# Fitting a nanobody to a Shewanella DUF6916 protein

The surface this nanobody covers is made of β-strands and a stretch near the target's N-terminus. It offers exposed aromatic and aliphatic side chains, backbone groups free to form hydrogen bonds, and an acidic tail. The target is a DUF6916 domain-containing protein from Shewanella, possibly just one domain of it. Every structure and outcome here comes from prediction, and no binding was measured.

The target: MIDQANNLPIPSYQTFKQLIGKTVNVEDPQGNHLELIIDEIVTGSAHNQNYESFTTRLKDTLPNRVPQGCYTFSHPIIGKQWLFCSAISATQYEIVINREVEL

The starting nanobody: EVQLVESGGGLVQPGGSLRLSCTASGMDGIILGMGWYRQAPGNQRELAATIFINGRLNYADSVKGRFTISRDKNTVYLQMNSLKPEDTAVYYCHLYYFKRGLGQFDYWGQGTQVTVSS

Computed backbone of the complex, before any changes:
Amino acid sequence: MIDQANNLPIPSYQTFKQLIGKTVNVEDPQGNHLELIIDEIVTGSAHNQNYESFTTRLKDTLPNRVPQGCYTFSHPIIGKQWLFCSAISATQYEIVINREVEL
Amino acid sequence: EVQLVESGGGLVQPGGSLRLSCTASGMDGIILGMGWYRQAPGNQRELAATIFINGRLNYADSVKGRFTISRDKNTVYLQMNSLKPEDTAVYYCHLYYFKRGLGQFDYWGQGTQVTVSS
Repeated sequence: MIDQANNLPIPSYQTFKQLIGKTVNVEDPQGNHLELIIDEIVTGSAHNQNYESFTTRLKDTLPNRVPQGCYTFSHPIIGKQWLFCSAISATQYEIVINREVEL
Repeated sequence: EVQLVESGGGLVQPGGSLRLSCTASGMDGIILGMGWYRQAPGNQRELAATIFINGRLNYADSVKGRFTISRDKNTVYLQMNSLKPEDTAVYYCHLYYFKRGLGQFDYWGQGTQVTVSS
């Protein structure tokens, strides 16, 4: 089933899973663009049928290009999404999402 | 527990105006943004307008020039002018919220009906 999250401010777990192995564009507040690769997506302990808790892990081939902060992430699957991104290492990043699933 | 309380919906004739408000409470983190999404019967929920903490505004093309979003602390407002029958929908308040160490969260209000009909 197609994820109804195409028009939501935070994409669903299923929508993000479609990005594994793909690149997303990252636009900083100054309008500069770069690409990160979606490496994997892991669920947290609170993740269930009514509440999605998941971490999208991203990687870069160059170091230190995405300081912690909010950026516009874009790909045709998710559209443009303004999300908080944490730097874990010089080339690895995380987007931690917690969202309510409609019932 | 985060709570969103919406108000201001109703029935209005084409060309009329409505002002929606939504107050967020129960947060122990930072509001990154607030906004309004709408859903007509048989359709998917879609953006109407959002306002982010950095001052950025985002409007759906269909409402630009007619709707104005604003925020005062924990309350977001949507001034809707020149309303059209196509604006008929349930309008949901949305909260985009960050808590350090836990990540980013979204929350939805219960929705308020806006009906534009002659």

Residues are numbered sequentially along each chain, without an antibody numbering scheme. At the start, the binder's CDR3 runs along the target's V96 and N98, its CDR2 gathers around the target's W82, and its framework covers the target's L8 and P9. Each trial makes changes to the template, meaning the best design so far, and is compared with it. All changes are in the binder.

## 1. What does H94->I + L102->Y do?

Predicted binding is weaker, and the starting design remains the template. In CDR3, H94 rests on the target's P9, and the backbone of L102 hydrogen-bonds to the target's N98. With both replaced, the binder cannot be placed reliably, so neither change can be singled out.

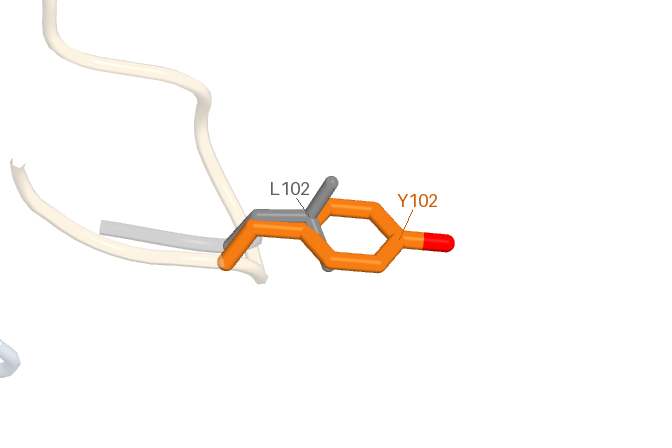
L102->Y, with the old side chain gray and the new one orange; target residues, blue in these close-ups, are too distant to appear here. Here and below, any dashes link polar atoms that lie close in one sampled model; the text follows the consensus of the predictions, so the two can differ.

## 2. How does D28->S + F98->Y fare?

The calculation favors the pair, which becomes the template. Position 28 in CDR1 has no lasting target contact before or after. In CDR3, Y98 lies against the target's F84 as phenylalanine did, preserving the aromatic pairing while adding a hydroxyl. The binder's R45 loses its salt bridge to the target's E102, so the contacts leave the gain unexplained.

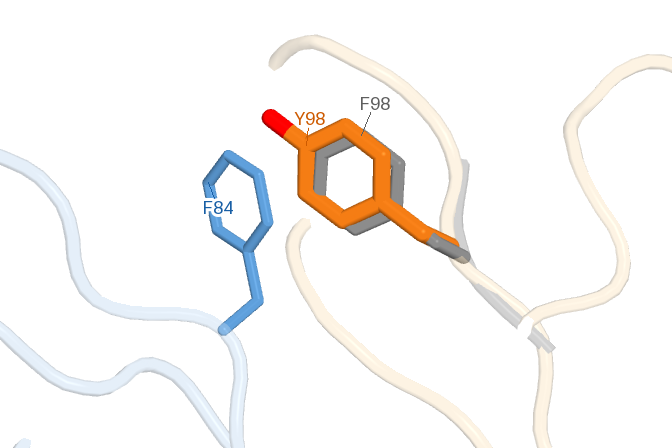
F98->Y beside the target's F84.

## 3. What happens with G103->R + F105->I?

The modelled interaction gets much weaker, with no dependable pose. In the template's CDR3, G103 skims the target's V96 and N98, and F105 leans on that same N98. Arginine may crowd a spot that suits glycine, though losing the phenylalanine ring could also matter.

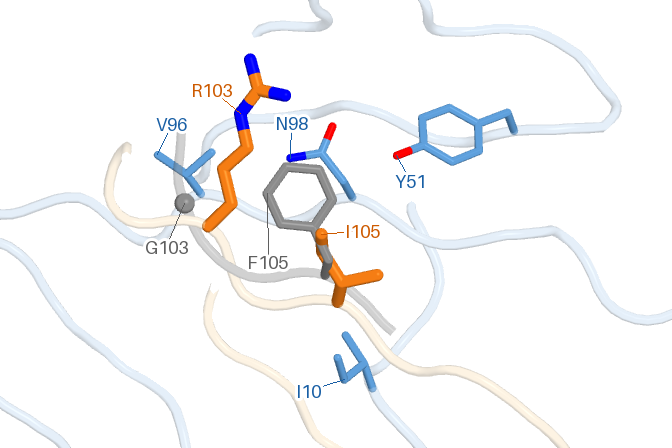
G103->R + F105->I near the target's I10, Y51, V96 and N98.

## 4. Where does N54->Y + Y96->I lead?

It leads to weaker predicted binding. In CDR2, Y54 touches the target's W82 as asparagine did, and the binder's R56 joins it. But CDR3's Y96 had contacted the target's I10 and W82 and hydrogen-bonded to the W82 backbone. Isoleucine, shorter and without a hydroxyl, keeps none of this, which probably outweighs the added contact.

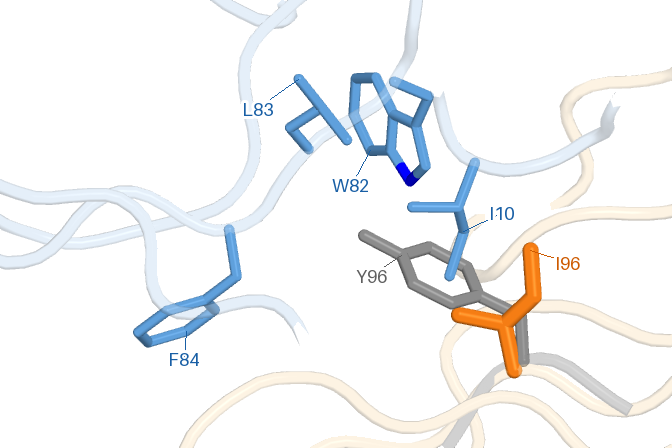
Y96->I with the target's I10, W82, L83 and F84.

## 5. What comes of Y96->N + Q104->A?

The calculation strongly disfavors it and finds no trustworthy pose. In the template, CDR3's Q104 lies on the target's F84 and uses its side-chain amide to hydrogen-bond to the backbone of the target's F84 and V96. Alanine cannot do that, and asparagine at 96 lacks tyrosine's reach, so both likely anchors are disturbed together.

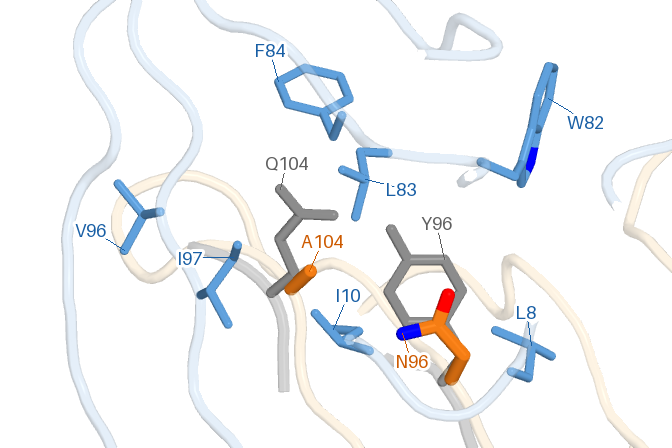
Y96->N + Q104->A among the target's L8, I10, W82, L83, F84, V96 and I97.

## 6. How about Y96->Q + L102->M?

The modelled interaction gets weaker. Q96 keeps the hydrogen bond to the backbone of the target's W82 but loses the ring's packing against the target's I10 and W82. M102 retains its backbone bond to the target's N98, while the binder's Q104 loses part of its grip. A hydrogen bond alone seems not to replace tyrosine.

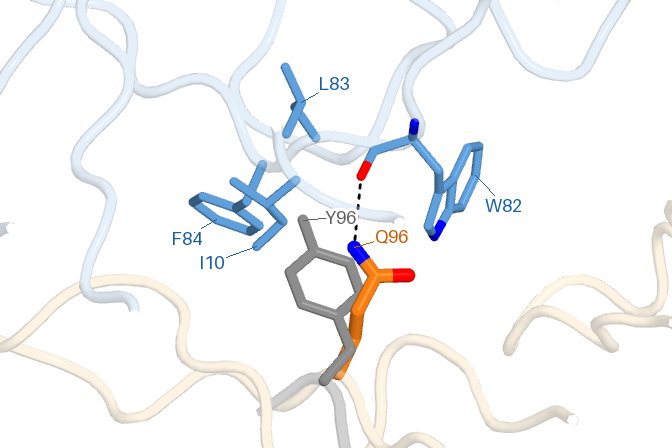
Y96->Q facing the target's I10, W82, L83 and F84.

## 7. What is the effect of L32->W + Q104->W?

Predicted binding is far weaker, and the binder's position becomes uncertain. L32 in CDR1 had touched the target's C70, while Q104 had bonded to the target's strands. Tryptophan is much bulkier than either and cannot reproduce the amide's bonding, so crowding and lost hydrogen bonds are both plausible causes.

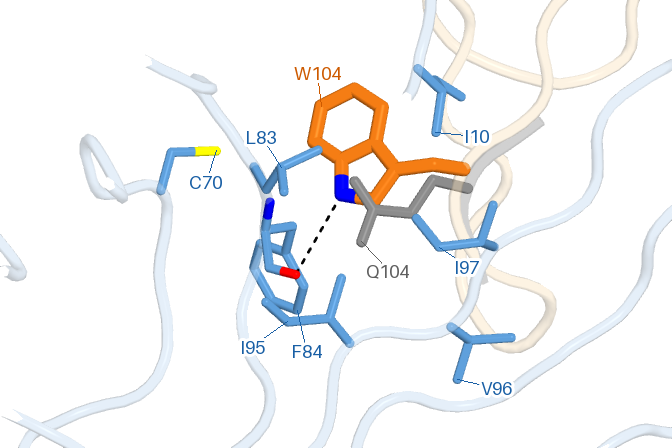
Q104->W amid the target's I10, C70, L83, F84, I95, V96 and I97.

## 8. What does Y107->N bring?

Predicted binding is much stronger, and this design is the new template. Tyrosine at this CDR3 position only grazes the target's E100, whereas asparagine sits against it and forms a hydrogen bond. The backbone of the binder's neighboring W108 now bonds to that glutamate too. This change stands alone, so it earns the credit: a compact amide appears to suit the acidic residue better than a large ring.

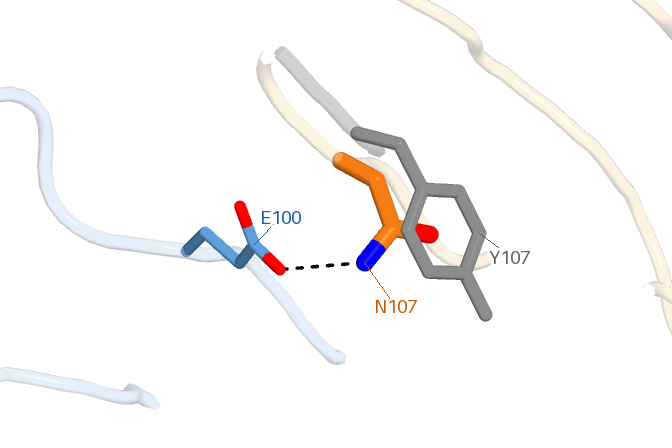
Y107->N next to the target's E100.

## 9. How does F52->M + Y96->D turn out?

The pair is heavily disfavored by the calculation. M52 in CDR2 still meets the target's W82. D96, however, hardly reaches the target's I10 and W82, and loses tyrosine's hydrogen bonds to the backbone of the target's W82 and F84. A short, negative side chain is probably a poor match for this hydrophobic patch, despite new contacts from the binder's L32.

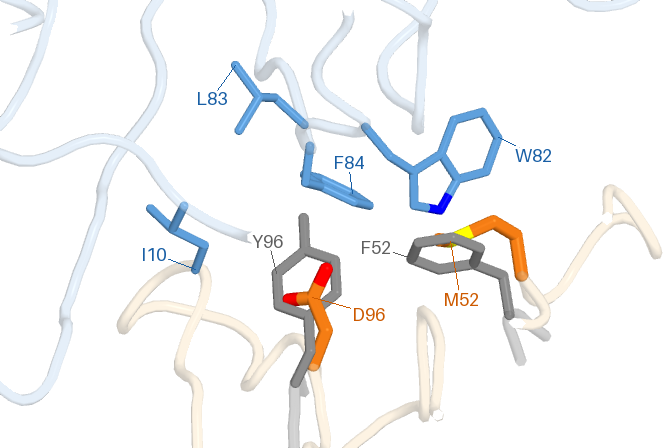
F52->M + Y96->D around the target's I10, W82, L83 and F84.

## 10. What follows from H94->M + Q104->I?

The modelled interaction weakens. M94 keeps the contact with the target's P9. I104 touches the target's I10 and F84, and its backbone still pairs with the target's V96 and N98, but the side-chain hydrogen bonds are gone. The binder's N107 and W108 also loosen their hold on the target's E100. Hydrophobic contact apparently cannot make up for the amide.

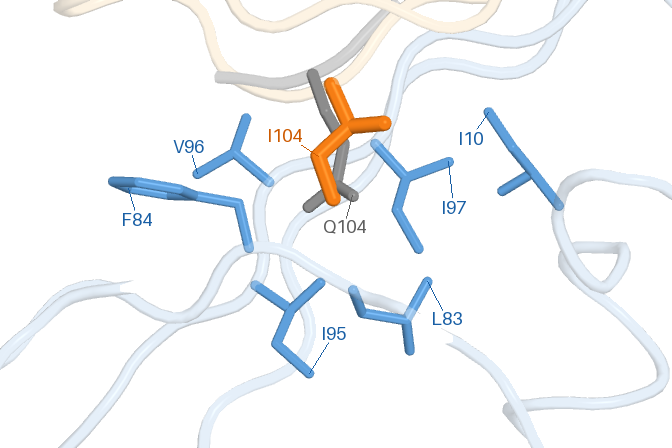
Q104->I with the target's I10, L83, F84, I95, V96 and I97.

## 11. And Y96->W + G103->N?

Predicted binding drops sharply. W96 covers the target's I10, W82 and L83 but gives up tyrosine's hydrogen bonds to the target backbone. N103 presses on the target's V96, which glycine only brushed, and the binder's adjacent L102 loses its bond to the target's N98. The extra bulk may be gaining contact at the cost of hydrogen-bond geometry.

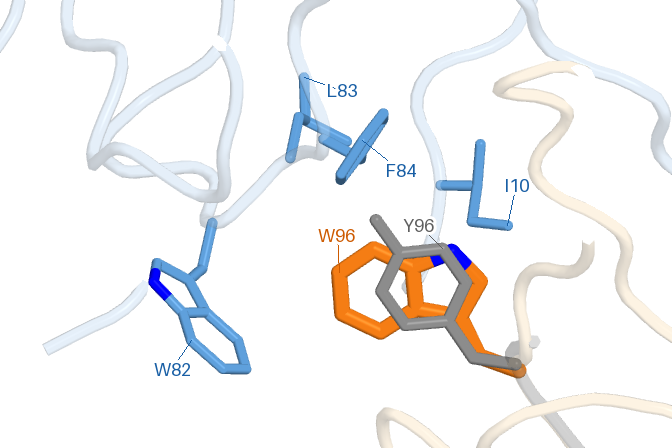
Y96->W beside the target's I10, W82, L83 and F84.

## 12. What does I30->T + D106->Y do?

The modelled interaction gets stronger, and both changes enter the template. Position 30 in CDR1 has no persistent target contact either way. In CDR3, aspartate touched the target's I10 and R99; tyrosine adds P9 and I97, and its backbone pairs with the target's N98 and E100. The binder's Y37 gains contact with the target's N7 and L8, although its L32 and Y96 each give some up. A ring spanning this nonpolar patch is the likelier source of the gain, but it is not tested alone.

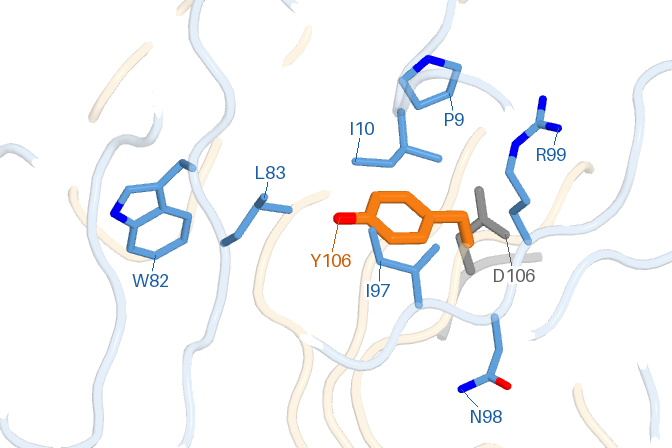
D106->Y among the target's P9, I10, W82, L83, I97, N98 and R99.

## 13. What happens with Y96->D + G103->A?

The calculation disfavors this by a wide margin and cannot settle on a pose. Aspartate removes the ring and hydroxyl that engaged the target's W82, as in trial 9. Alanine adds a methyl close to the target's V96 and N98. Either could be responsible.

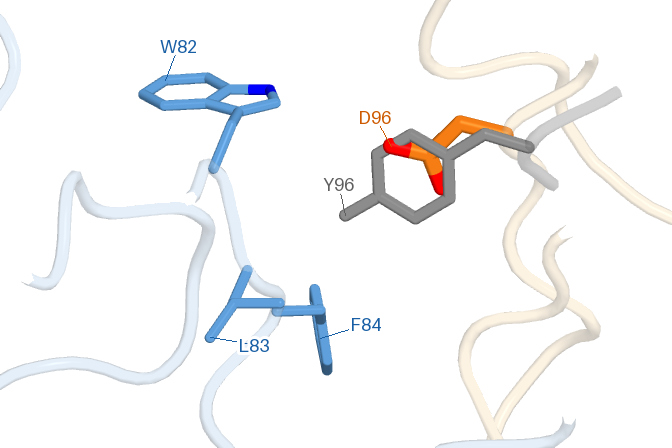
Y96->D near the target's W82, L83 and F84.

## 14. How does L102->G + Y106->L compare?

Predicted binding is much weaker. G102 keeps the backbone bond to the target's N98. L106 preserves the backbone pairing and still touches the target's P9, I10 and R99, but no longer I97. Shorter reach at 106 and a floppier loop at 102 may contribute, though the modest contact differences do not explain so large a drop.

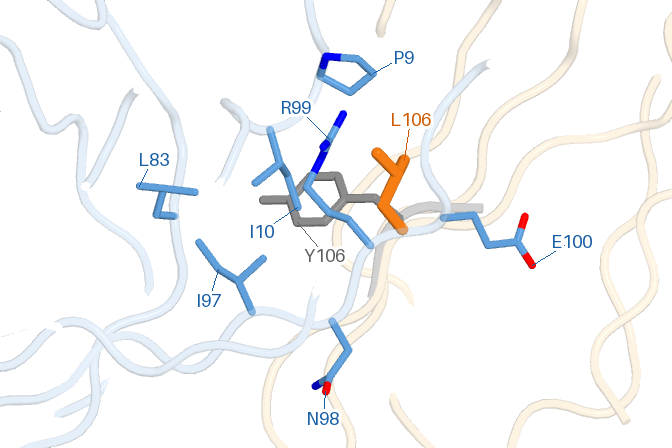
Y106->L with the target's P9, I10, L83, I97, N98, R99 and E100.

## 15. Where does Q104->N + N107->Y land?

It is disfavored by the calculation. N104, one carbon shorter than glutamine, keeps the hydrogen bonds but loses touch with the target's L83. Y107 lies against the target's E100 without bonding to it. Since this undoes the change from trial 8, position 107 probably accounts for at least part of the loss.

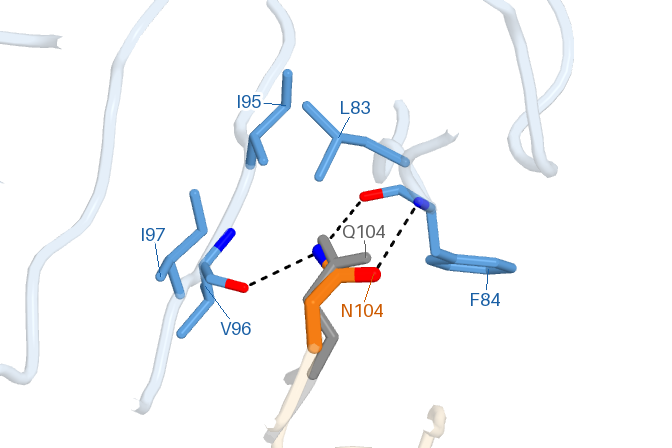
Q104->N beside the target's L83, F84, I95, V96 and I97.

## 16. What comes of Y106->L + N107->Y?

The modelled interaction gets far weaker. L106 loses the target's P9 and I97, along with its backbone pairing to the target's E100. Y107 makes no stable contact, and the binder's W108 also loses its bonds to that glutamate. This end of CDR3 seems to come loose, even though the binder's R45 regains its salt bridge.

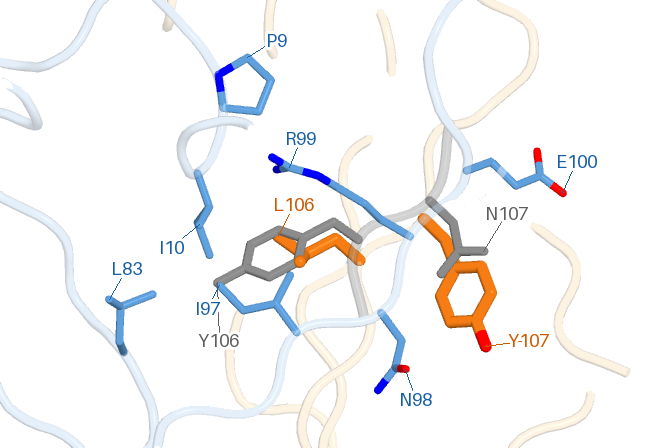
Y106->L + N107->Y along the target's P9, I10, L83, I97, N98, R99 and E100.

## 17. What is the effect of G103->S + Y106->F?

Predicted binding falls steeply. S103, like glycine, only skims the target's V96 and N98, but the binder's L102 loses its bond to the target's N98. F106, lacking the hydroxyl, keeps most of tyrosine's contacts but not the target's P9. Loop strain or reduced reach could be involved, but these small differences leave the size of the loss unclear.

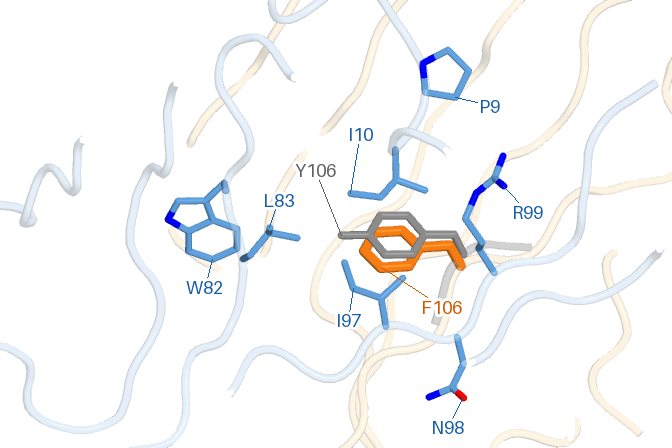
Y106->F among the target's P9, I10, W82, L83, I97, N98 and R99.

## The resulting design

The best design is the template from trial 12, carrying D28->S + I30->T + F98->Y + D106->Y + Y107->N. Its predicted binding is much stronger than the starting nanobody's, and its interface is modelled with confidence.

Its sequence: EVQLVESGGGLVQPGGSLRLSCTASGMSGTILGMGWYRQAPGNQRELAATIFINGRLNYADSVKGRFTISRDKNTVYLQMNSLKPEDTAVYYCHLYYYKRGLGQFYNWGQGTQVTVSS

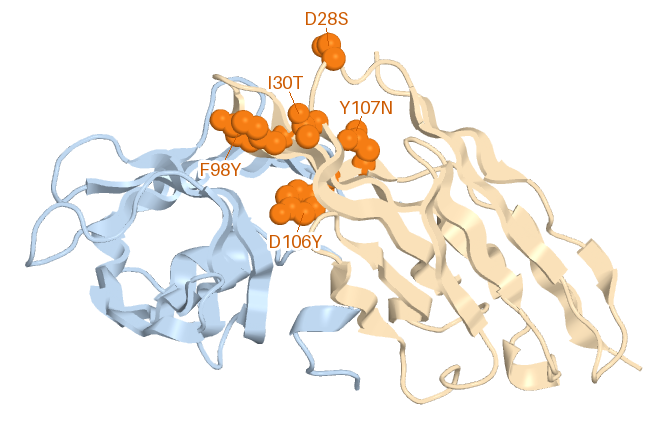
The whole final complex, with the target pale blue, the binder pale orange and the side chains that differ from the start as orange spheres.

## What this target wants

The predictions favor a CDR3 that pairs backbone to backbone with the target's V96, N98 and E100, with side chains securing it along the way. The clearest preference is for asparagine at binder position 107, hydrogen-bonded to the target's E100.

The other preferences are inferred from paired changes. At binder position 106, tyrosine spans the target's P9, I10, I97 and R99. At 104, glutamine both bonds to the target backbone and reaches its L83, F84 and I97. At 96, tyrosine offers a ring and a hydroxyl to the target's W82. Around this core, the favored design keeps CDR2 against the target's W82, an aromatic residue at 98 against its F84, and H94, Y37 and W108 over its P9.

The calculations argue against replacing the binder's Y96 or Q104, putting leucine or phenylalanine at 106, or restoring tyrosine at 107. They also suggest leaving glycine at 103, since every design with a side chain there, even a small one, has much weaker predicted binding.